# A nanobody against a Ruminococcus YabP family protein

The target was a YabP family protein from Ruminococcus, possibly a single domain of it, and the binder a nanobody of 114 residues.

Target sequence: MDFCSLSTTLHIVENRDVLVENCRRILELNDVLVRLRTGRLSIQIWGQGLTVTDLNAGGVRVSGEIRNVELTPVGA

Starting design: QVQLVESGGGLVQVGGSLRLSCVVSGSYFSDADVGWYRQAPGKRREMVADIYDDDDIVYAGSVKGRFTISRDNAKKTSYLQMNNVKPEDTGVYYCRLYDGNSYWGQGTQVTVSS

In silico complex, binder last:
């Protein structure tokens, strides 16, 4: 619960990578959609050929052809 | 002082099965999330499966329907059952424990041969 209060930083590298720091949970993962939960946000990443790799310190890297990143506050 | 020890890796033929284990010491295992990642040479450590502290589970698309993650809180152990293995499943498999900090084992090699 304590780590859920940390701020989340997203780095978008071209249309190929989204780096998400302090990712709490992967909610859904397939080649066209990755849904992530951070402490304060639900993040939907749409694209093609999506994969998730480790990004140190509790983060994840979403790679592929990134088409859309949607941010929704938790509790909506 | 948290330690993770993976075991069960080895050589397996295409279409075969293998069961990996991750034994954890030095933590409150039941309050933590457990993941399995794999790394092929020259590639990043790819997420395979996560099981969370409420037993919710997520799989990478490439293994869904073939692999099963589970945990036994009494034994502080997570299992990864690998069925119908493919050559692309070859790599070093790492167990990850997350309780606010990430902890990793040293990995166990899985080699899928034709």
């Amino acid at each position: 619960m304590d780590f859920c209060s940390l701020s989340t930083t997203l780095h978008i590298v071209e249309n190929r990578d989204v780096l998400v720091e302090n990712c709490r949970r992967i909610l859904e993962l397939n080649d066209v959609l990755v849904r992530l939960r951070t402490g304060r946000l639900s993040i939907q990443i749409w694209g093609q050929g999506l994969t998730v790799t480790d990004l140190n310190a509790g983060g994840v890297r979403v790679s592929g052809e990134i088409r859309n990143v949607e941010l929704t506050p938790v509790g909506a | 002082q948290v330690q993770l020890v993976e075991s069960g890796g080895g050589l397996v033929q295409v279409g075969g099965s293998l069961r990996l284990s991750c034994v954890v010491s030095g933590s409150y295992f039941s309050d933590a999330d457990v993941g399995w990642y794999r790394q092929a040479p020259g590639k990043r450590r790819e997420m395979v499966a996560d099981i969370y502290d409420d037993d919710d589970i997520v799989y990478a698309g490439s293994v869904k329907g073939r692999f099963t993650i589970s945990r036994d809180n009494a034994k502080k152990t997570s299992y990864l059952q690998m069925n119908n293995v493919k050559p692309e499943d070859t790599g070093v498999y790492y167990c990850r424990l997350y309780d606010g900090n990430s902890y990793w084992g040293q990995g166990t090699q899985v080699t899928v041969s034709s």

All structures and binding effects described here came from computation, not experiment. Numbering runs sequentially along each chain, without an antibody scheme, and residues belong to the nanobody unless assigned to the target.

The starting design sat against the target's strands through its framework and CDR2. Met47 lay on target Ile26, Leu29 and Val52, and the backbones of Met47 and Arg45 hydrogen-bonded to those of target Val52 and Asp54, respectively. Tyr37 and Trp104 also met target Asp54, while Arg44 rested on target Thr53 and, despite their like charges, Arg61. In CDR2, Tyr52 and three aspartates surrounded target Arg25.

1. The first design changed aspartate 54 to lysine, valine 58 to isoleucine and tyrosine 98 to arginine. Asp54 had formed a salt bridge with target Arg25, Val58 had rested on target Ile26, and Tyr98 had grazed target Gly58. The combination was predicted to be strongly deleterious, and no reliable complex emerged. Repulsion between lysine and target Arg25 may have contributed.

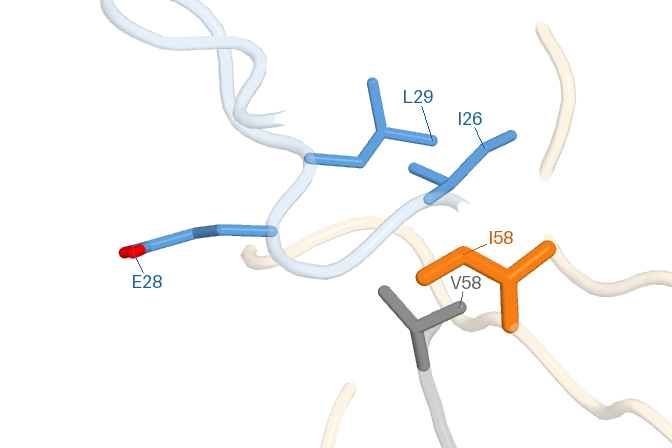
Valine 58 to isoleucine near target Ile26, Glu28 and Leu29, with the old side chain gray, the new one orange and the target's residues blue. Each close-up shows one of several predicted models, with close polar atoms joined by dashes; the description keeps to bonds found in a majority of the models.

2. Tyrosine 52 to arginine replaced a ring that lay against target Arg25 and hydrogen-bonded to the backbone of target Ile26. This was a far poorer predicted binder than the starting design. It could not be placed with confidence, plausibly because a positive charge now faced another.

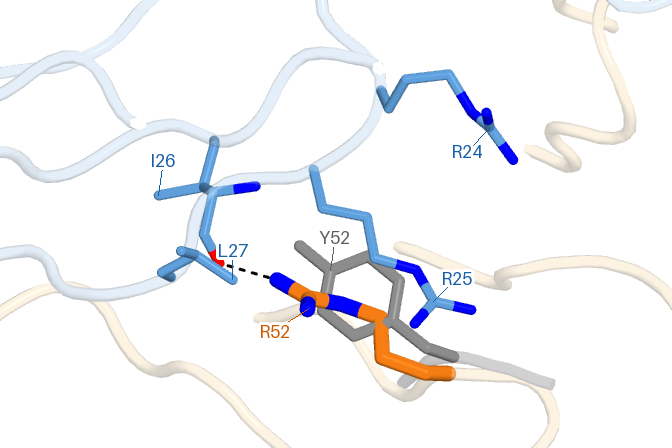
Tyrosine 52 to arginine beside target Arg24, Arg25, Ile26 and Leu27.

3. Aspartate 56 to glutamate lengthened one of the acids paired with target Arg25. The replacement was predicted to be neutral and was not kept. Glu56 made no lasting contact, but Asp33 took up a salt bridge with the same arginine, perhaps compensating.

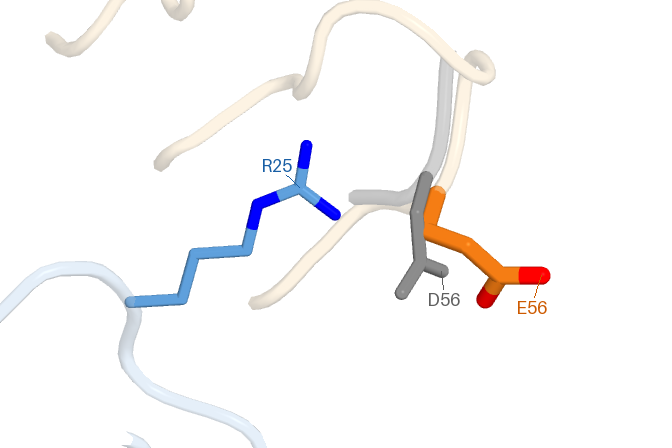
Aspartate 56 to glutamate near target Arg25.

4. Aspartate 56 to asparagine came with valine 58 to alanine and glycine 100 to aspartate. The first two had contacted target Arg25 and Ile26, respectively; Gly100 had no stable partner. The predicted effect was strongly negative. Asn56 only brushed the arginine, Ala58 still met the isoleucine, and Asp100 found nothing. The lost charge pair and smaller hydrophobic side chain were both possible causes.

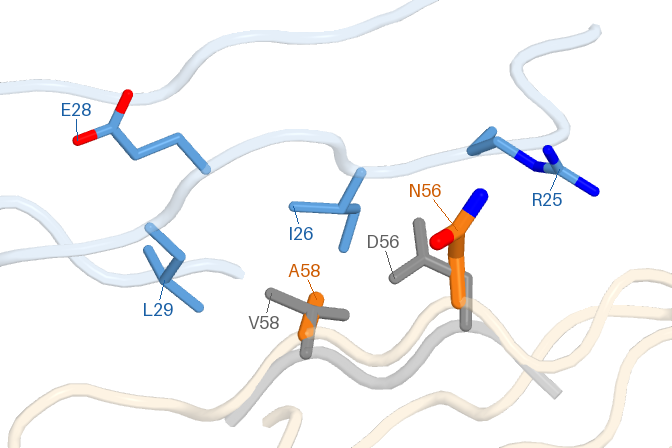
Valine 58 to alanine and aspartate 56 to asparagine near target Arg25, Ile26, Glu28 and Leu29.

5. The next design combined aspartate 50 to lysine, at the edge of target Ile26, with tyrosine 52 to valine, at the contact with target Arg25 and Ile26. The pair was expected to reduce affinity sharply. No dependable binding arrangement was found. Valine could not supply the tyrosine's hydrogen bond, and lysine added positive charge near a basic patch.

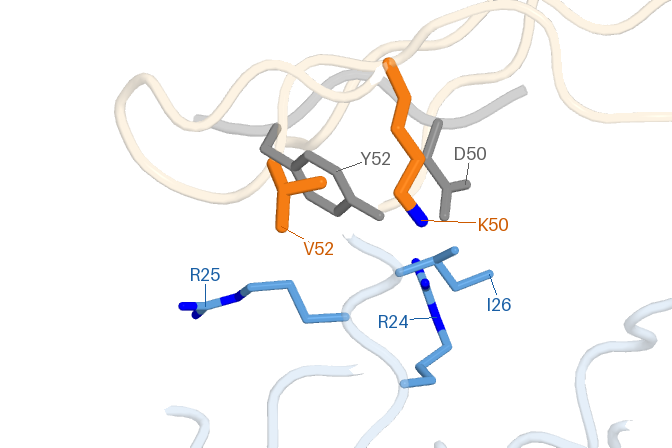
Tyrosine 52 to valine and aspartate 50 to lysine near target Arg24, Arg25 and Ile26.

6. Tyrosine 52 to phenylalanine and valine 58 to alanine altered two side chains that met target Ile26, one by a hydrogen bond and one by packing. Together they were expected to hurt badly, and the complex became uncertain. Since phenylalanine retained the ring, the missing hydroxyl was a suspect, though the smaller alanine could also have been responsible.

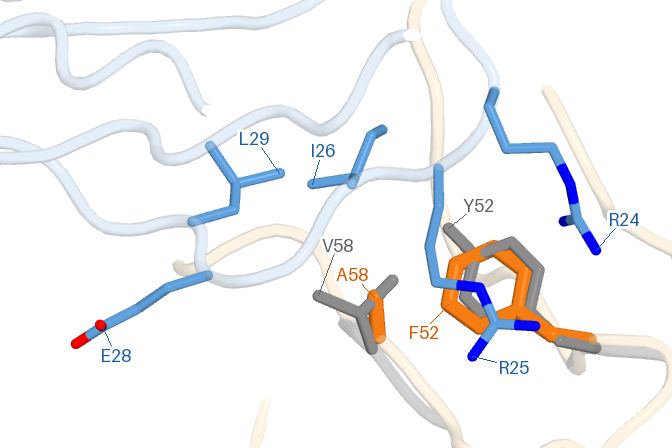
Tyrosine 52 to phenylalanine and valine 58 to alanine, laid onto the earlier design's pose, near target Arg25, Ile26 and Glu28.

7. Tyrosine 59 to glycine removed a side chain from a position that only skimmed target Leu29. Predicted affinity was essentially unchanged, and the starting design remained the best so far. Asp54 and Asp56 lost their salt bridges to target Arg25, while Asp33 gained one and Val58 reached target Leu27 and Glu28. The ring appeared dispensable.

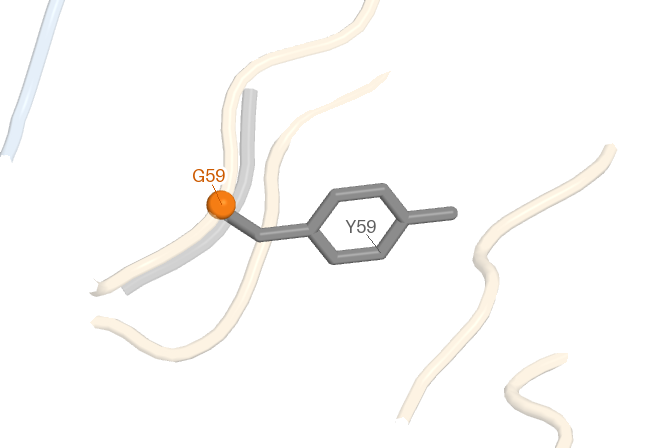
Tyrosine 59 to glycine, with no target residue close enough to be drawn.

8. Tyrosine 52 to arginine, at the contact with target Arg25 and Ile26, was next paired with tyrosine 59 to lysine, on the fringe of target Leu29. The result was a poorer predicted binder. Arg52 kept the hydrogen bond and reached target Leu27, but stood close to target Arg25, which lost Asp54 and Asp56 as partners and gained Asp33. Repulsion probably contributed; why this design suffered less than design 2 was unclear.

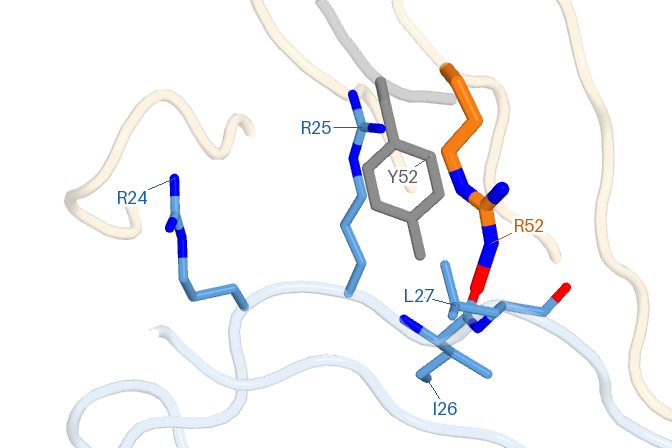
Tyrosine 52 to arginine among target Arg24, Arg25, Ile26 and Leu27.

9. Aspartate 53 to tyrosine, valine 58 to methionine and arginine 96 to asparagine were made together. The old residues had, in order, paired with target Arg25, rested on target Ile26 and grazed target Gly58. The set was predicted to be highly deleterious. Without a trustworthy model of the complex, the damage could not be traced to any one replacement.

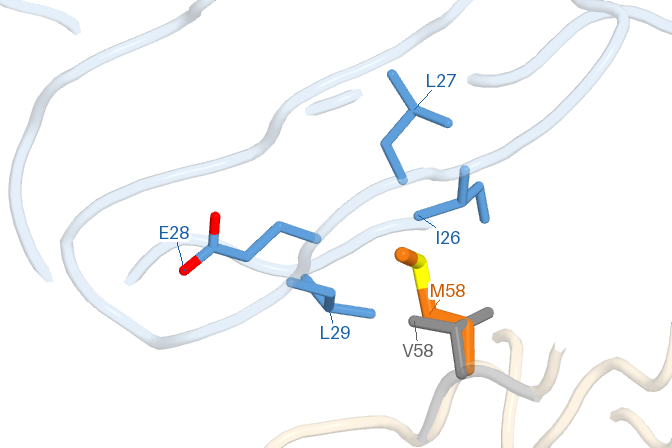
Valine 58 to methionine, laid onto the earlier design's pose, near target Ile26, Leu27, Glu28 and Leu29.

10. In CDR3, glycine 100 to proline accompanied serine 102 to glycine. Gly100 had made no persistent contact, and Ser102 only a faint one with target Gly58. The pair was expected to enhance affinity and gave the best design so far. Pro100 settled against target Phe3 and Leu6, while Gly102 skirted target Ala57 and Gly58. Tyr37 and Arg45 added framework contacts, although Asp56 lost its salt bridge. Proline probably supplied a hydrophobic surface and stiffened the loop.

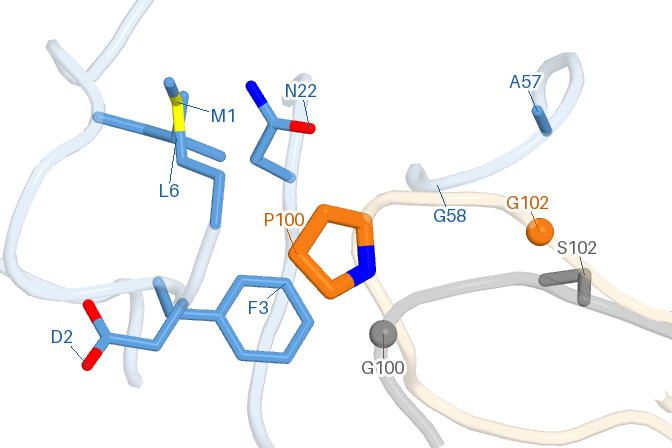
Glycine 100 to proline and serine 102 to glycine near target Phe3, Leu6, Ala57 and Gly58.

11. On this new background came aspartate 54 to glutamine, tyrosine 59 to isoleucine and glycine 102 to leucine. Asp54 had paired with target Arg25, Tyr59 had brushed target Leu29, and Gly102 had bordered target Ala57 and Gly58. A strongly negative effect was predicted. Gln54 lost contact, neither hydrophobic newcomer packed appreciably, and Arg45 loosened its hold on target Asp54. Lost charge or added loop bulk might have been responsible.

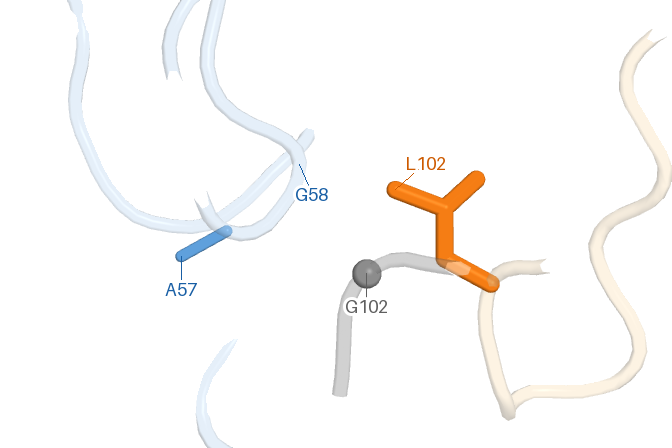
Glycine 102 to leucine beside target Ala57 and Gly58.

12. Aspartate 33 to asparagine changed a CDR1 residue lying just within reach of target Arg24 and Arg25. It was predicted to be beneficial and was carried forward. Asn33 hydrogen-bonded to the backbone of target Arg24, Tyr52 and Tyr98 gained packing, and Asp56 replaced Asp53 as a partner of target Arg25. An amide can donate a hydrogen bond where a carboxylate cannot, which likely explained the gain.

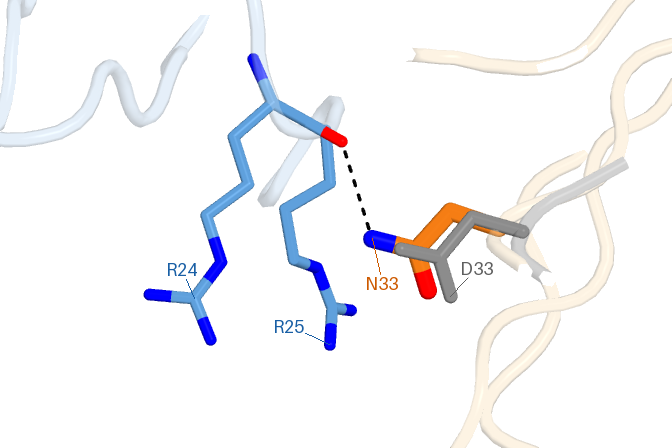
Aspartate 33 to asparagine beside target Arg24 and Arg25.

13. Proline 100 to glycine and glycine 102 to serine restored the original CDR3 while retaining Asn33. Pro100 had been resting on target Met1, Phe3 and Leu6, with Gly102 near target Ala57 and Gly58. This was a much poorer predicted binder than design 12. Position 100 disengaged, and Arg96 lost a hydrogen bond to the backbone of target Gly59, suggesting that the pair had supported the surrounding loop.

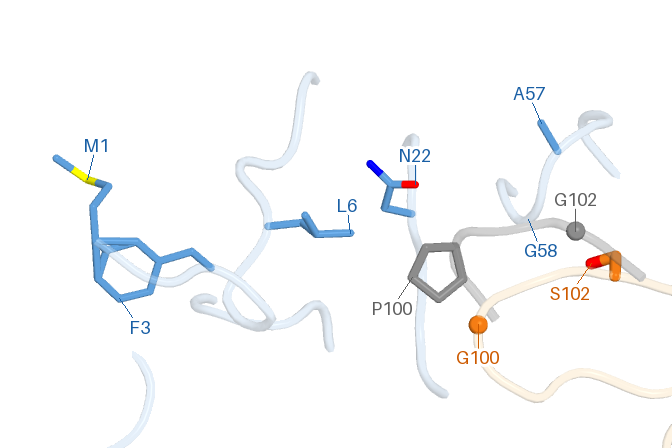
Proline 100 to glycine and glycine 102 to serine near target Met1, Phe3, Leu6, Ala57 and Gly58.

14. Aspartate 56 to threonine was joined by asparagine 101 to threonine and tyrosine 103 to leucine. Asp56 had paired with target Arg25; the others had lightly touched target Ala57, and Asn101 also target Met1. The replacements were expected to hurt considerably. Thr56 scarcely reached the arginine, and both CDR3 positions lost contact. Because Asp53 resumed its salt bridge, these modest losses did not readily explain so large a decline.

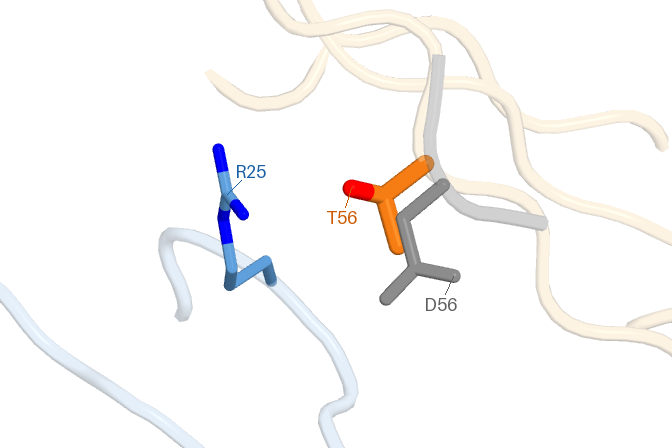
Aspartate 56 to threonine near target Arg25.

15. Tyrosine 52 to methionine and aspartate 99 to methionine followed. The tyrosine had engaged target Arg25 and Ile26, while the aspartate had skimmed target Met1, Phe3 and Gly58. Affinity was expected to fall steeply. Met52 still lay against the arginine but neither packed against nor hydrogen-bonded to target Ile26, and Met99 found no partner. The missing polar anchor was a plausible cause.

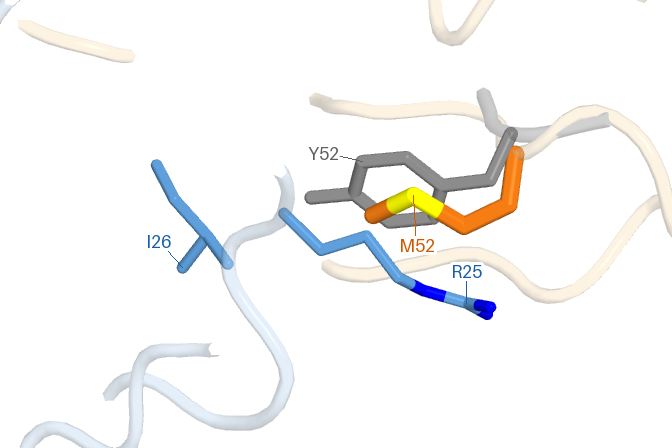
Tyrosine 52 to methionine beside target Arg25 and Ile26.

16. Tyrosine 59 to methionine, at the margin of target Leu29, came with arginine 96 to tyrosine, whose old residue hydrogen-bonded to the backbone of target Gly59. The predicted effect was large and negative. Tyr96 reached target Leu55 and bonded to the backbone of target Gly58, but Arg45, Tyr52 and Tyr98 each lost a packing contact. As position 59 stayed peripheral, the rigid ring at 96 seemed the likelier cause.

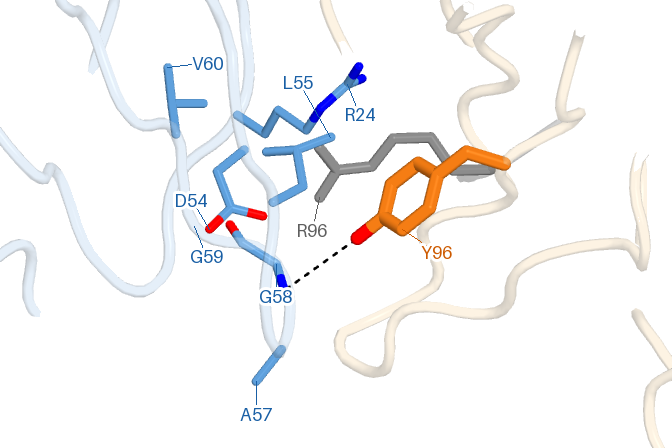
Arginine 96 to tyrosine near target Leu55, Ala57, Gly58 and Gly59.

17. Asparagine 33 to glutamine lengthened the amide bonded to the backbone of target Arg24, and glycine 102 to glutamate added a side chain next to target Ala57 and Gly58. This design was predicted to be severely deleterious. Gln33 lost contact, Glu102 pressed on target Ala57, and the nanobody shifted, breaking the salt bridge from Arg45 to target Asp54. Either position may have lacked room for a longer residue.

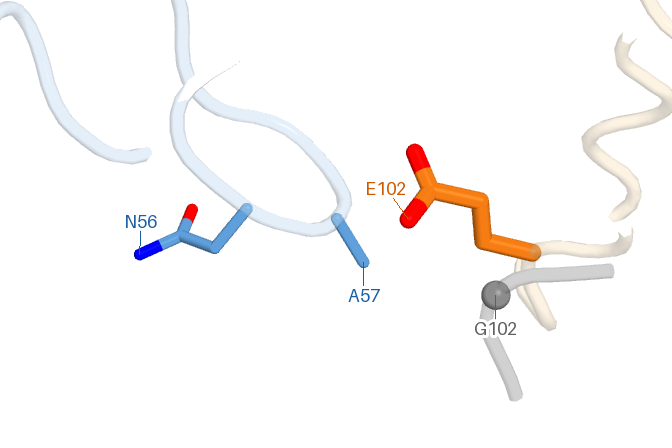
Glycine 102 to glutamate near target Asn56 and Ala57, with the old binder laid onto the new pose.

18. Proline 100 to histidine changed only the residue nestled against target Met1, Phe3 and Leu6. It was expected to reduce affinity greatly. His100 made no stable contact, and Tyr52 lost its packing against target Ile26. This single replacement showed the proline's importance in the model, probably through both hydrophobic fit and loop shape.

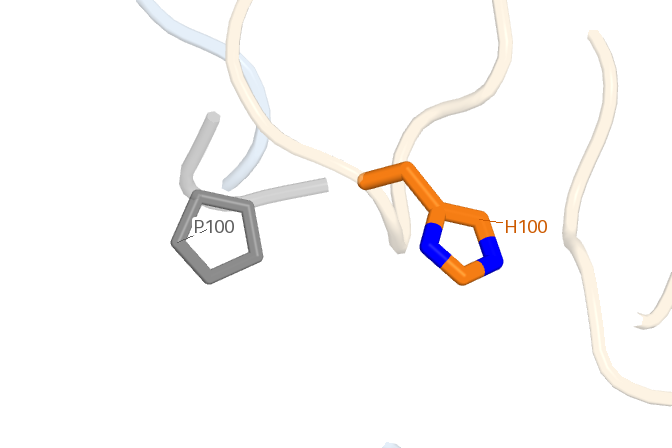
Proline 100 to histidine, with the old binder laid onto the new pose and no target residue close enough to be drawn.

19. Alanine 32 to serine, tyrosine 52 to histidine and aspartate 56 to glutamate were combined. Ala32 had no steady partner, Tyr52 had engaged target Arg25 and Ile26, and Asp56 had paired with target Arg25. The result was a better predicted binder than design 12 and was kept. His52 preserved the arginine contact and the backbone hydrogen bond, while Ser32 and Glu56 stayed clear of the target. Asp53 regained its salt bridge, Val58 reached target Glu28, and Tyr98 reached target Cys23. A smaller polar ring may have eased this rearrangement, but no replacement could be credited alone.

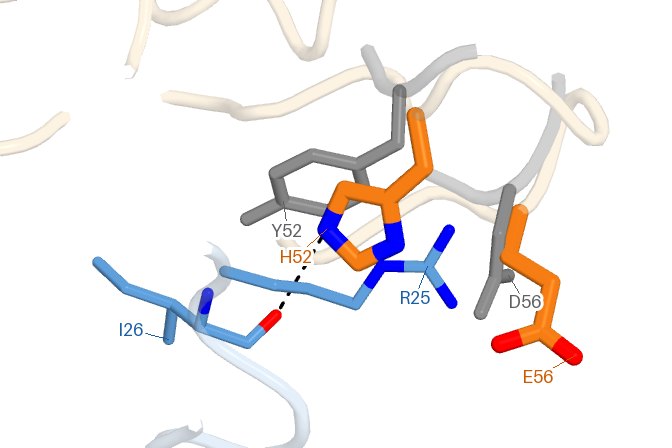
Tyrosine 52 to histidine and aspartate 56 to glutamate near target Arg25 and Ile26.

Design 19 was the best overall, carrying Ser32, Asn33, His52, Glu56, Pro100 and Gly102. It was a far better predicted binder than the starting design, with a confidently modelled interface.

Final design: QVQLVESGGGLVQVGGSLRLSCVVSGSYFSDSNVGWYRQAPGKRREMVADIHDDDEIVYAGSVKGRFTISRDNAKKTSYLQMNNVKPEDTGVYYCRLYDPNGYWGQGTQVTVSS

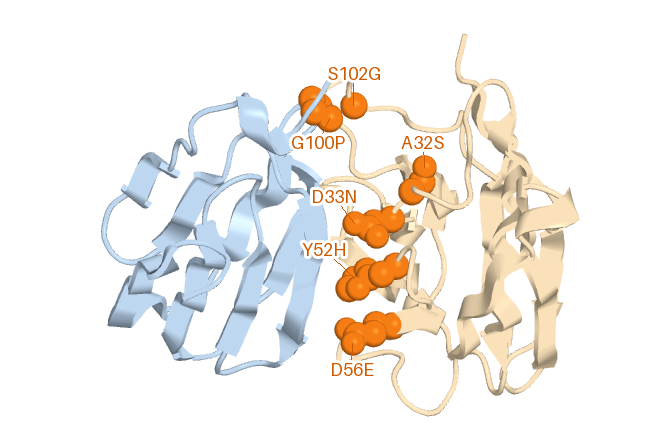
The whole final complex, with the target pale blue, the binder pale orange and the side chains that differ from the start as orange spheres.

The predictions favored a binder that satisfied the target's exposed backbone: asparagine at 33 for target Arg24, a ring able to donate a hydrogen bond at 52 (histidine or tyrosine) for target Ile26, and arginine at 96 for target Ala57 through Gly59. They favored acids around target Arg25, finally Asp53 and Asp54, although the pairing varied. Proline at 100 covered target Met1, Phe3 and Leu6, accompanied by glycine at 102, while Val58 and Tyr98 packed along the strand. Framework residues 37, 44, 45, 47 and 104 held the rest of the interface but were never varied.

The predictions argued against positive charge near target Arg25 and against giving up Pro100. Nonpolar residues at 52, bulk at 102 and uncharged replacements for the CDR2 acids also fared poorly, though only ever in combination with other changes.